Researcher: The target is an N-acetyltransferase domain-containing protein, possibly just one domain of it: MLKDIIIRTFQKEDLEQVLQLFYETVHTVNAKDYNVLQLQAWAPDRLDRERWLESLEKNICYVADYKGVIVGFGDYNDEHYVDRLFTHKGYQGKGIASYILQKLEKEAVKLQHREIYTETSITAKPFFERNGYICLKEQKKQHNGQIFINYVMKKIAFS

The starting design is a 63-residue minibinder: VSDDSDDDVMLLHFIYLYDDPDDPAGAPLVAAFYRSLNPRQQRRFDRYRGRRRERRRDGHDLV

This is the structural model for those sequences.
């Protein structure tokens, strides 16, 4: 699967596929760990397109492009934080998220960020652990009327 | 004036471990920590804390 996949910078023309990828992945892949009310709260039927575009353009954002189909994306901000990292529901377990994460981590080093933080779902926690992140804290959060358990995770990029 | 990189390690570690808007039990500790900072560190703390809280409200804190 890594053959013919191009990791490139997000462009605004990618927005619709990125939003659809996020929505479909949350409602399918994450459904094994979250109930329907939580999934709807996390990825509602109407995502705020303008806010998504603004953040994706502000952040360091990569997409995985497979023959014109966006099969993954992730972004990293100037607050030492991996903001999003998602793989298309049809392309799970193919190393796409790891490639994107590695590119984001290289950008963090270029920015002189000594530590990288993220807050992971139950679903994503094992993936980040395999990529050298440690869990600092389990926490509860509220979002759109639902309670989620998530995990504060950190990786030392350099010291 | 301290090195921003050293400040960021300290500030982010404290914010992520102890500043939990959904569990206010740590609020007195956060307030005491904040008071121990110089004005430059306080501005950086406010920025990082504010951005994290914004992400939580927007649902951008769940990967």

How does it sit?

Modeller: Its first helix lies against the target's H80, Y81, R114 and Y117. Its third helix forms salt bridges with the target's E79 and E119, and its tail reaches the target's W42, L85 and F128. All structures and outcomes here are computed by a prediction model, with nothing measured in an assay.

Researcher: What about V to E at position 9, with D to N at position 20?

Modeller: Binder V9 rests on the target's R114 and E115, and binder D20 pairs with target K137. Computed binding goes down sharply, leaving no reliable pose. A new charge beside E115 or the lost salt bridge could be responsible.

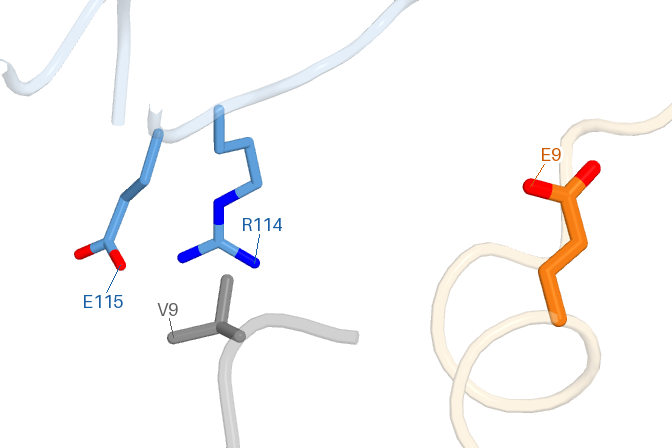
V to E at position 9, overlaid on the earlier pose near R114 and E115, with the old side chain gray, the new one orange and target residues blue. These views use one predicted model apiece and draw its polar contacts as dashes; some don't hold up in repeat predictions, and the text doesn't count them.

Researcher: And L to I at position 29, with Y to F at position 48?

Modeller: Binder L29 has no consistent contact, while Y48 lies against the target's E79 and H80. Predicted affinity is essentially unchanged. Phenylalanine keeps that packing, so the hydroxyl seems dispensable in this design.

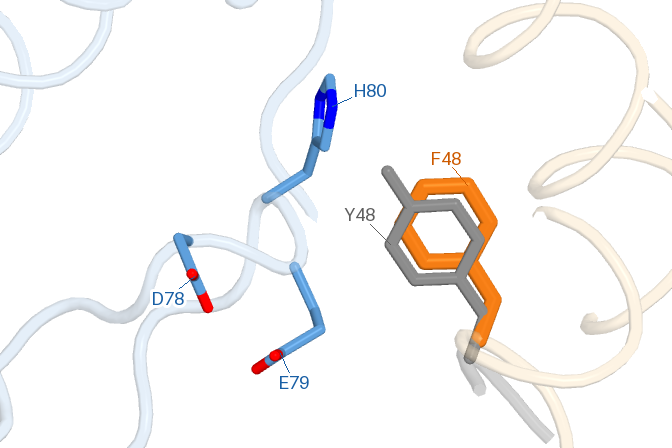
Y to F at position 48, beside target D78, E79 and H80.

Researcher: What of R to L at position 56, plus L to D at position 62?

Modeller: Binder R56 skims the target's E119 and Q139 to H143, and L62 nestles against target W42, S121 and F148. The pair is expected to reduce affinity. L56 makes little contact. D62 hydrogen-bonds to target Y81 but nears the acidic D83 and E119. Repulsion and lost packing are plausible, though either replacement could contribute.

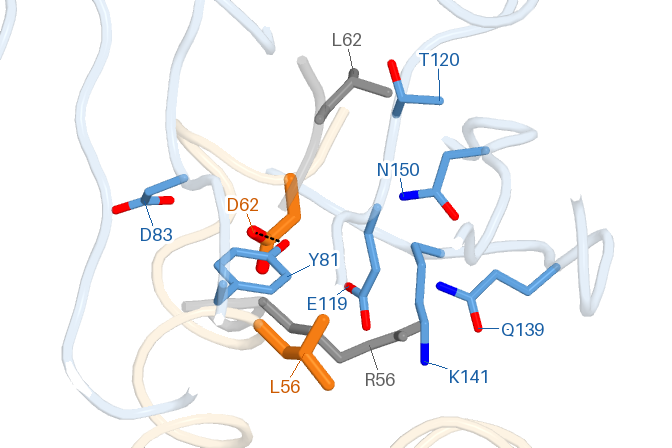
R to L at position 56 and L to D at position 62, with target Y81, D83, E119 and K141.

Researcher: How does V to M at position 1 fare?

Modeller: Binder V1 has no lasting hold on the target. Computed binding stays level. Methionine reaches the target's R114 and F158, but contacts from a presumably flexible chain end may count for little.

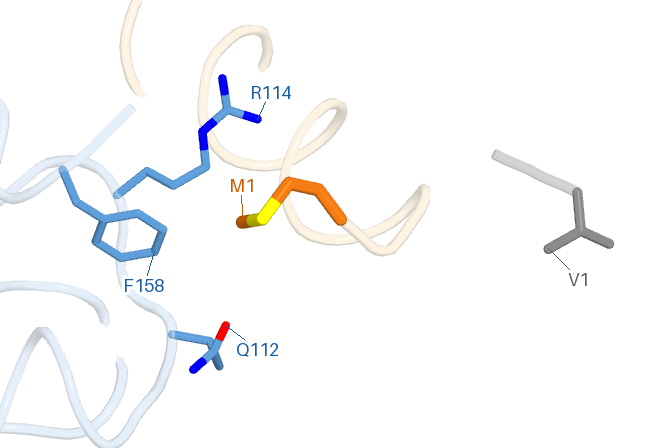
V to M at position 1, with the old binder overlaid on the new pose near target Q112, R114 and F158.

Researcher: And S to A at position 5?

Modeller: Binder S5 only brushes the target's Q112 and R114. The model finds this variant about as likely to bind. Alanine settles against R114, apparently too small a gain to matter.

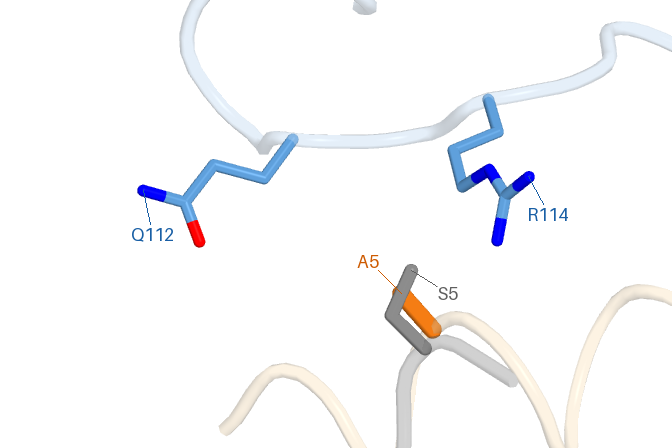
S to A at position 5, near target Q112 and R114.

Researcher: Take R to K at position 55, with R to V at position 57.

Modeller: Binder R55 forms a salt bridge with target E79 and leans on Y81, while R57 grazes target H143. This variant is far less likely to bind, by the model, and has no dependable pose. Lysine may fit poorly without arginine's flat end group, or the branched valine may unsettle the helix.

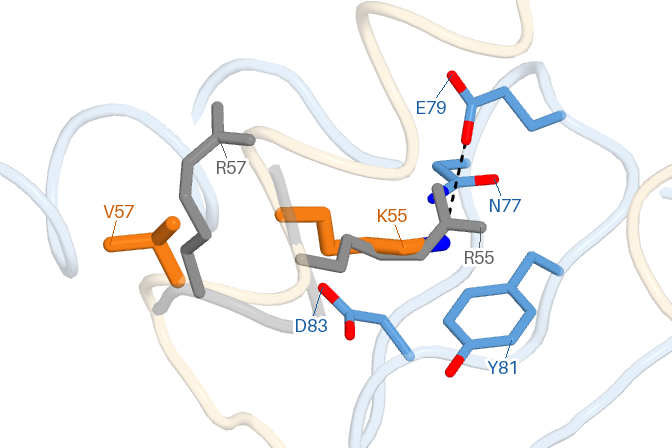
R to K at position 55 and R to V at position 57, with target E79, Y81 and D83.

Researcher: What about R to Q at position 56, alone?

Modeller: Binder R56 has only glancing contacts, mostly along the target's Q139 to H143. Computed binding goes down. Glutamine just skims target K141 and H143. Elsewhere, hydrogen bonds to target Y117 and Q139 vanish while other contacts form. The binder may shift, but the local contacts don't explain why.

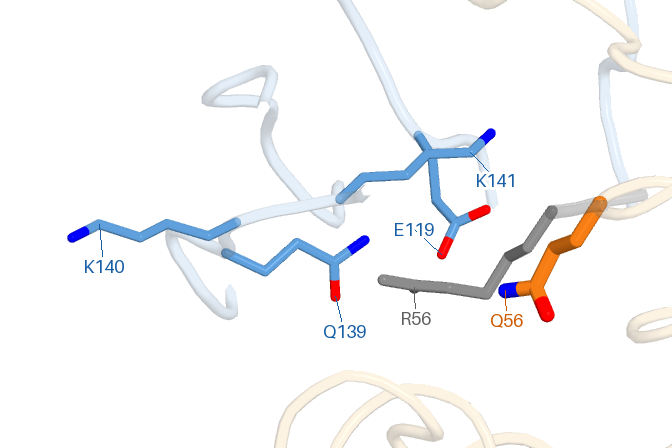
R to Q at position 56, near target E119, Q139, K140 and K141.

Researcher: And L to M at position 12, with G to S at position 59?

Modeller: Binder L12 sits against the target's H80 and Y117, and G59 lightly meets target K141 and H143. A steep fall in affinity is predicted, and the pose becomes uncertain. Methionine may fit the rings less well, or the loop may need glycine's flexibility.

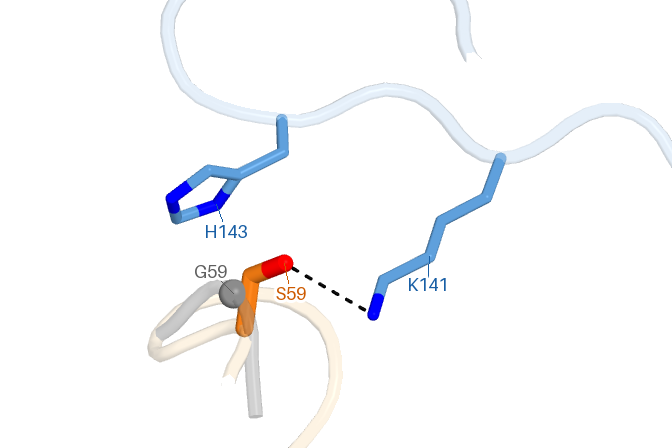
G to S at position 59, near target K141 and H143.

Researcher: What does L to M at position 17 do, with R to F at position 55?

Modeller: Binder L17 touches target L136, and R55 engages target E79 and Y81. The model makes binding much less likely and gives no trustworthy pose. Both variants that replace R55 fare badly, suggesting arginine matters there, but each carries another replacement.

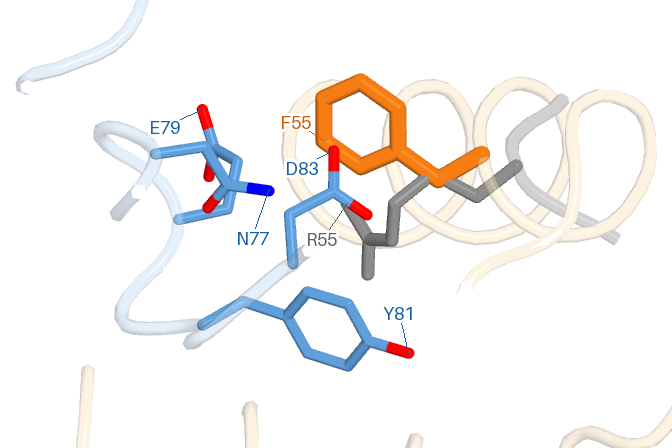
R to F at position 55, with target N77, E79, Y81 and D83.

Researcher: How about R to A at position 51?

Modeller: The binder's R51 pairs with target E79 but lies near the positive target K58. The replacement is expected to enhance affinity, and this variant becomes the running best. Alanine still touches E79. Binder R47 gains a salt bridge to target D78, while binder R55 loses its own to E79. Relief of the repulsion from K58 probably helps.

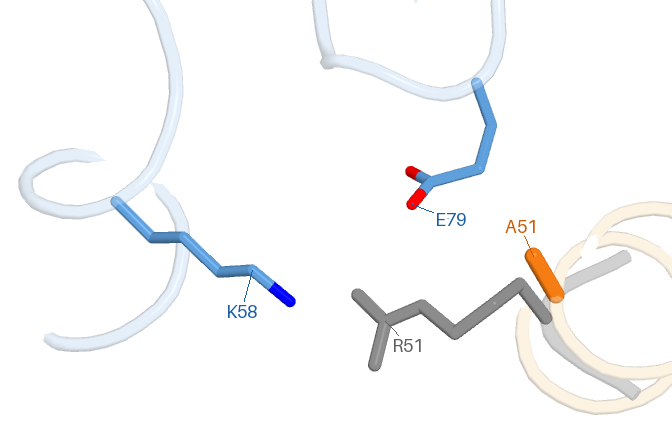
R to A at position 51, near target K58 and E79.

Researcher: On that background, what about R to H at position 56?

Modeller: Binder R56 now hydrogen-bonds to the backbone of target K140. Computed binding goes up, so H56 joins A51 in the running best. Histidine lies against target K141 and bonds to the Q142 backbone, and binder D22 engages both residues too. A compact polar ring seems to fit this strand in a way glutamine does not, though the backgrounds differ.

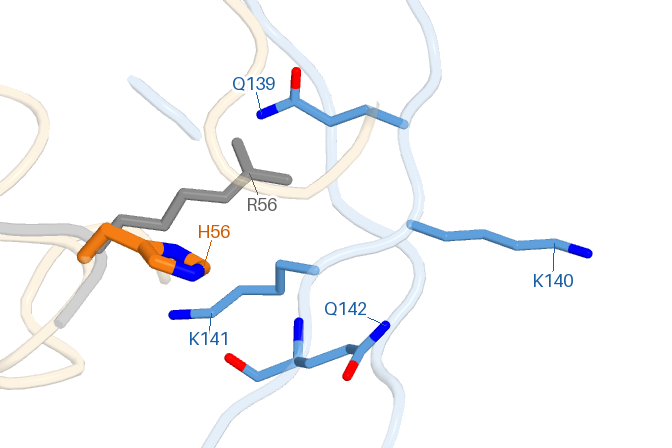
R to H at position 56, along target Q139 to Q142.

Researcher: And Y to E at position 48?

Modeller: Binder Y48 covers the target's E79 and H80, and now also hydrogen-bonds to H80. This is expected to reduce affinity greatly, with no convincing pose left. Glutamate removes the ring and would probably be repelled by target D78 and E79.

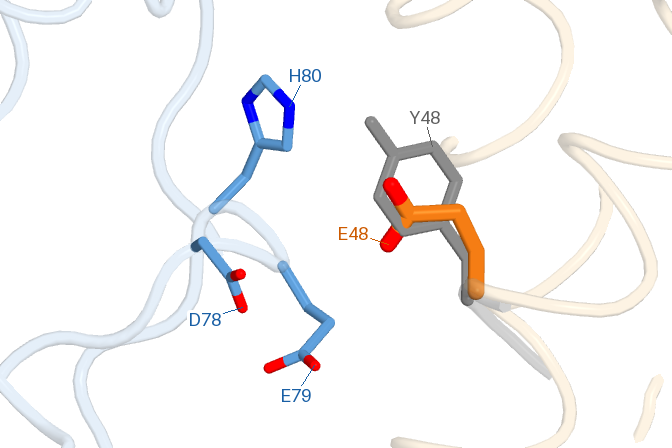
Y to E at position 48, beside target D78, E79 and H80.

Researcher: What if it is Y to A at position 48?

Modeller: The same ring, against target E79 and H80, is replaced. Computed binding drops a long way. Alanine hardly reaches E79, and binder R47 loses its salt bridge to target D78. Since phenylalanine is tolerated in the earlier variant, ring packing looks like the requirement.

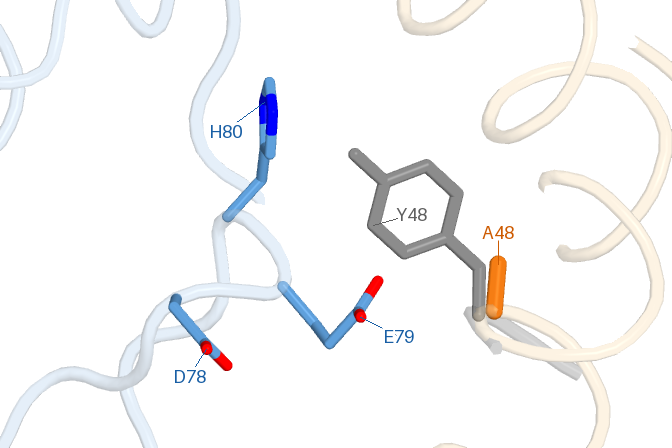
Y to A at position 48, beside target D78, E79 and H80.

Researcher: What about V to R at position 63?

Modeller: Binder V63 tucks against the target's R84, L85 and F128, its backbone bonding to target E119 and S121. By the model, the variant is less likely to bind. Arginine makes new hydrogen bonds to the target backbone and touches W42 and F86, but leaves L85 and F128. Those gains apparently cannot replace the hydrophobic fit.

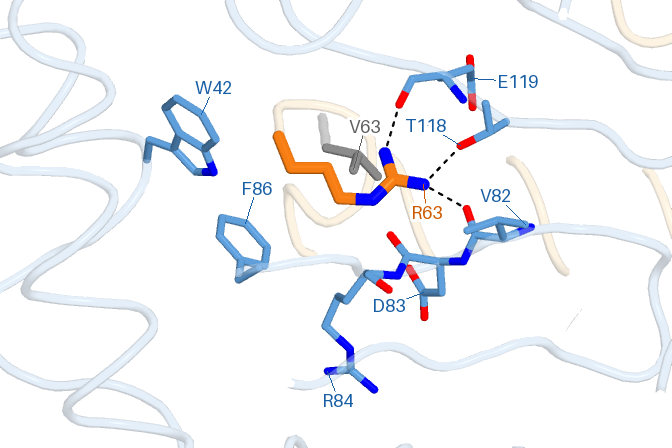
V to R at position 63, among target W42, D83, R84, F86 and E119.

Researcher: And H to R at position 60, with V to L at position 63?

Modeller: Binder H60 hydrogen-bonds to target D83 and R84, and V63 occupies the site by target L85 and F128. Predicted affinity rises, and both replacements enter the running best. R60 forms a salt bridge with D83, despite the nearby positive R84. L63 keeps the hydrophobic contacts and may fill the site better. Neither can be credited alone.

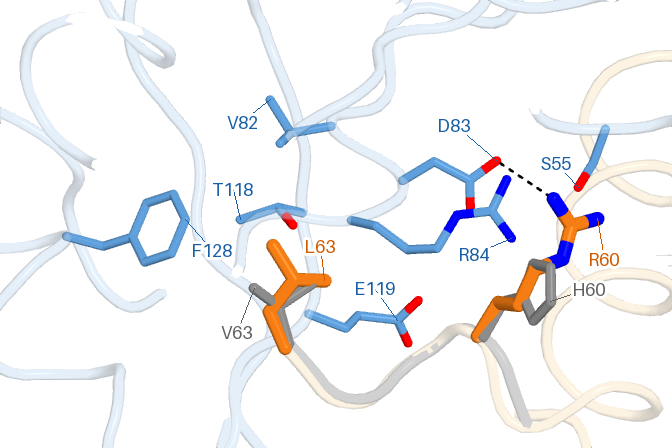
H to R at position 60 and V to L at position 63, with target D83, R84, E119 and F128.

Researcher: How does D to Q at position 6 compare?

Modeller: Binder D6 has a salt bridge to target R114. Computed binding hardly moves. Glutamine only grazes R114, which binder V1 now touches, so that salt bridge appears to contribute little.

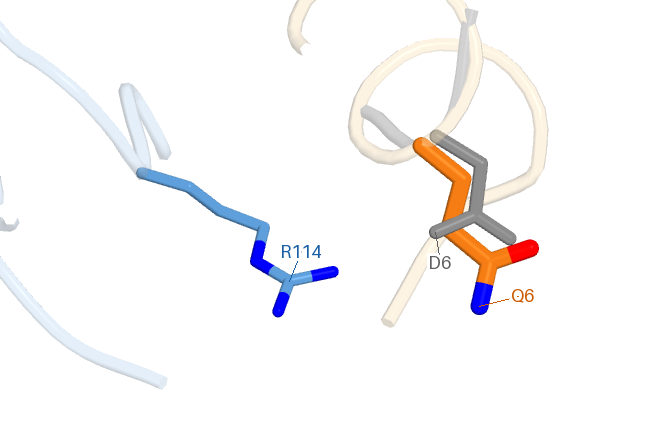
D to Q at position 6, near target R114.

Researcher: And R to E at position 57?

Modeller: Binder R57 only skirts target H143. No appreciable change in affinity is expected. Glutamate is equally remote, which probably explains why reversing the charge is tolerated.

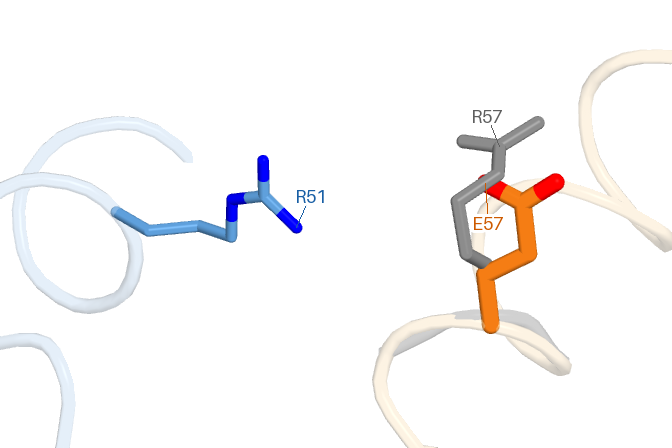
R to E at position 57, with the target's R51.

Researcher: What about L to A at position 62?

Modeller: Binder L62 fits against the target's W42, S121 and F148, with a backbone hydrogen bond to W42. Binding becomes far less likely in the model. Alanine touches only W42, and the neighbouring L63 loses its backbone bond to target E119. Leucine's bulk seems to hold the tail in place.

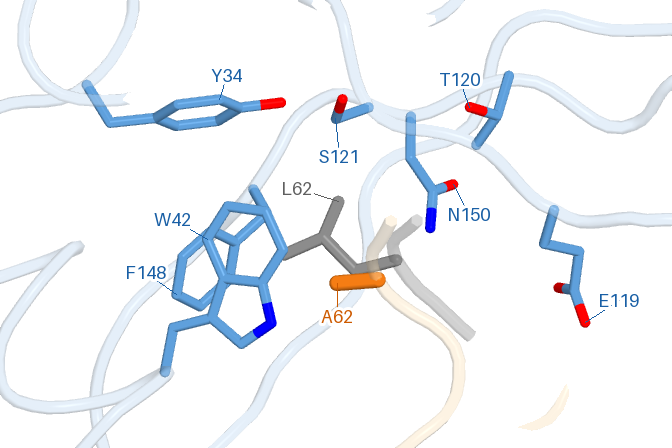
L to A at position 62, near target W42, E119, S121 and F148.

Researcher: And L to K at position 12?

Modeller: Binder L12 rests on the rings of target H80 and Y117. Computed binding goes down heavily. Lysine still touches both and bonds to the backbone of target E79, but binder Y48 loses its hydrogen bond to H80. Partly burying a charge here is probably costly.

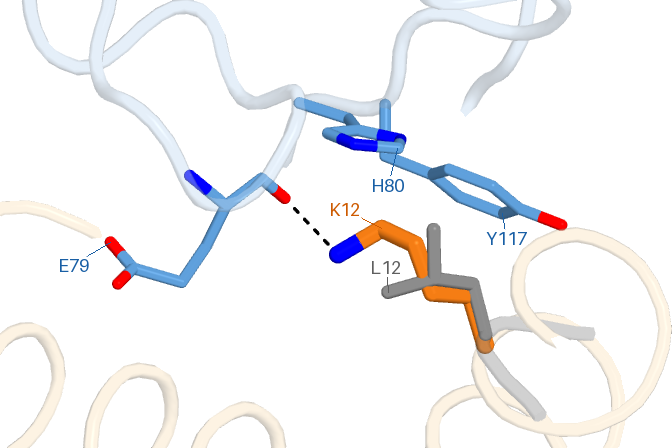
L to K at position 12, beside target E79, H80 and Y117.

Researcher: Which design comes out best overall?

Modeller: The one carrying A51, H56, R60 and L63. It has a confidently predicted interface and is much more likely to bind than the start, by the model. Its sequence is: VSDDSDDDVMLLHFIYLYDDPDDPAGAPLVAAFYRSLNPRQQRRFDRYRGARRERHRDGRDLL

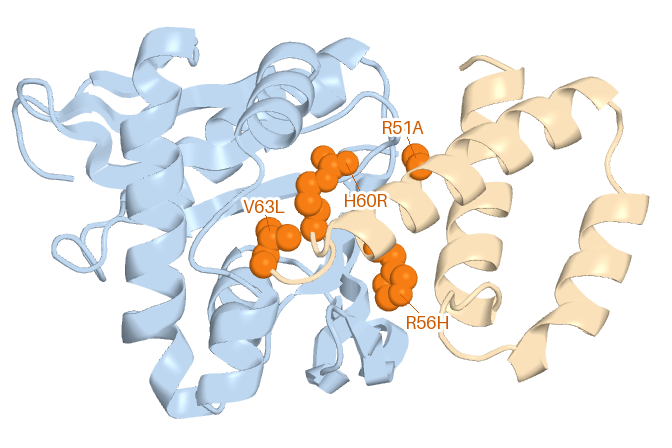
The final complex, with the target pale blue, the binder pale orange and side chains that differ from the start as orange spheres.

Researcher: So what does this target want from a binder?

Modeller: The predictions favor leucine at binder position 12 against target H80 and Y117, and an aromatic ring at 48 against target E79 and H80. They also favor a hydrophobic tail, with leucine at 62 by target W42 and F148, and leucine or valine at 63 by target L85 and F128. Alanine suits binder position 51, and histidine suits 56. Arginine at 60, facing target D83, and arginine at 55, on target Y81, have support only from paired replacements. Binder positions 1, 5, 6 and 57 look more forgiving. The predictions argue against charged side chains at 12, 48 or 63, shrinking 48 or 62 to alanine, and a positive charge beside the target's K58.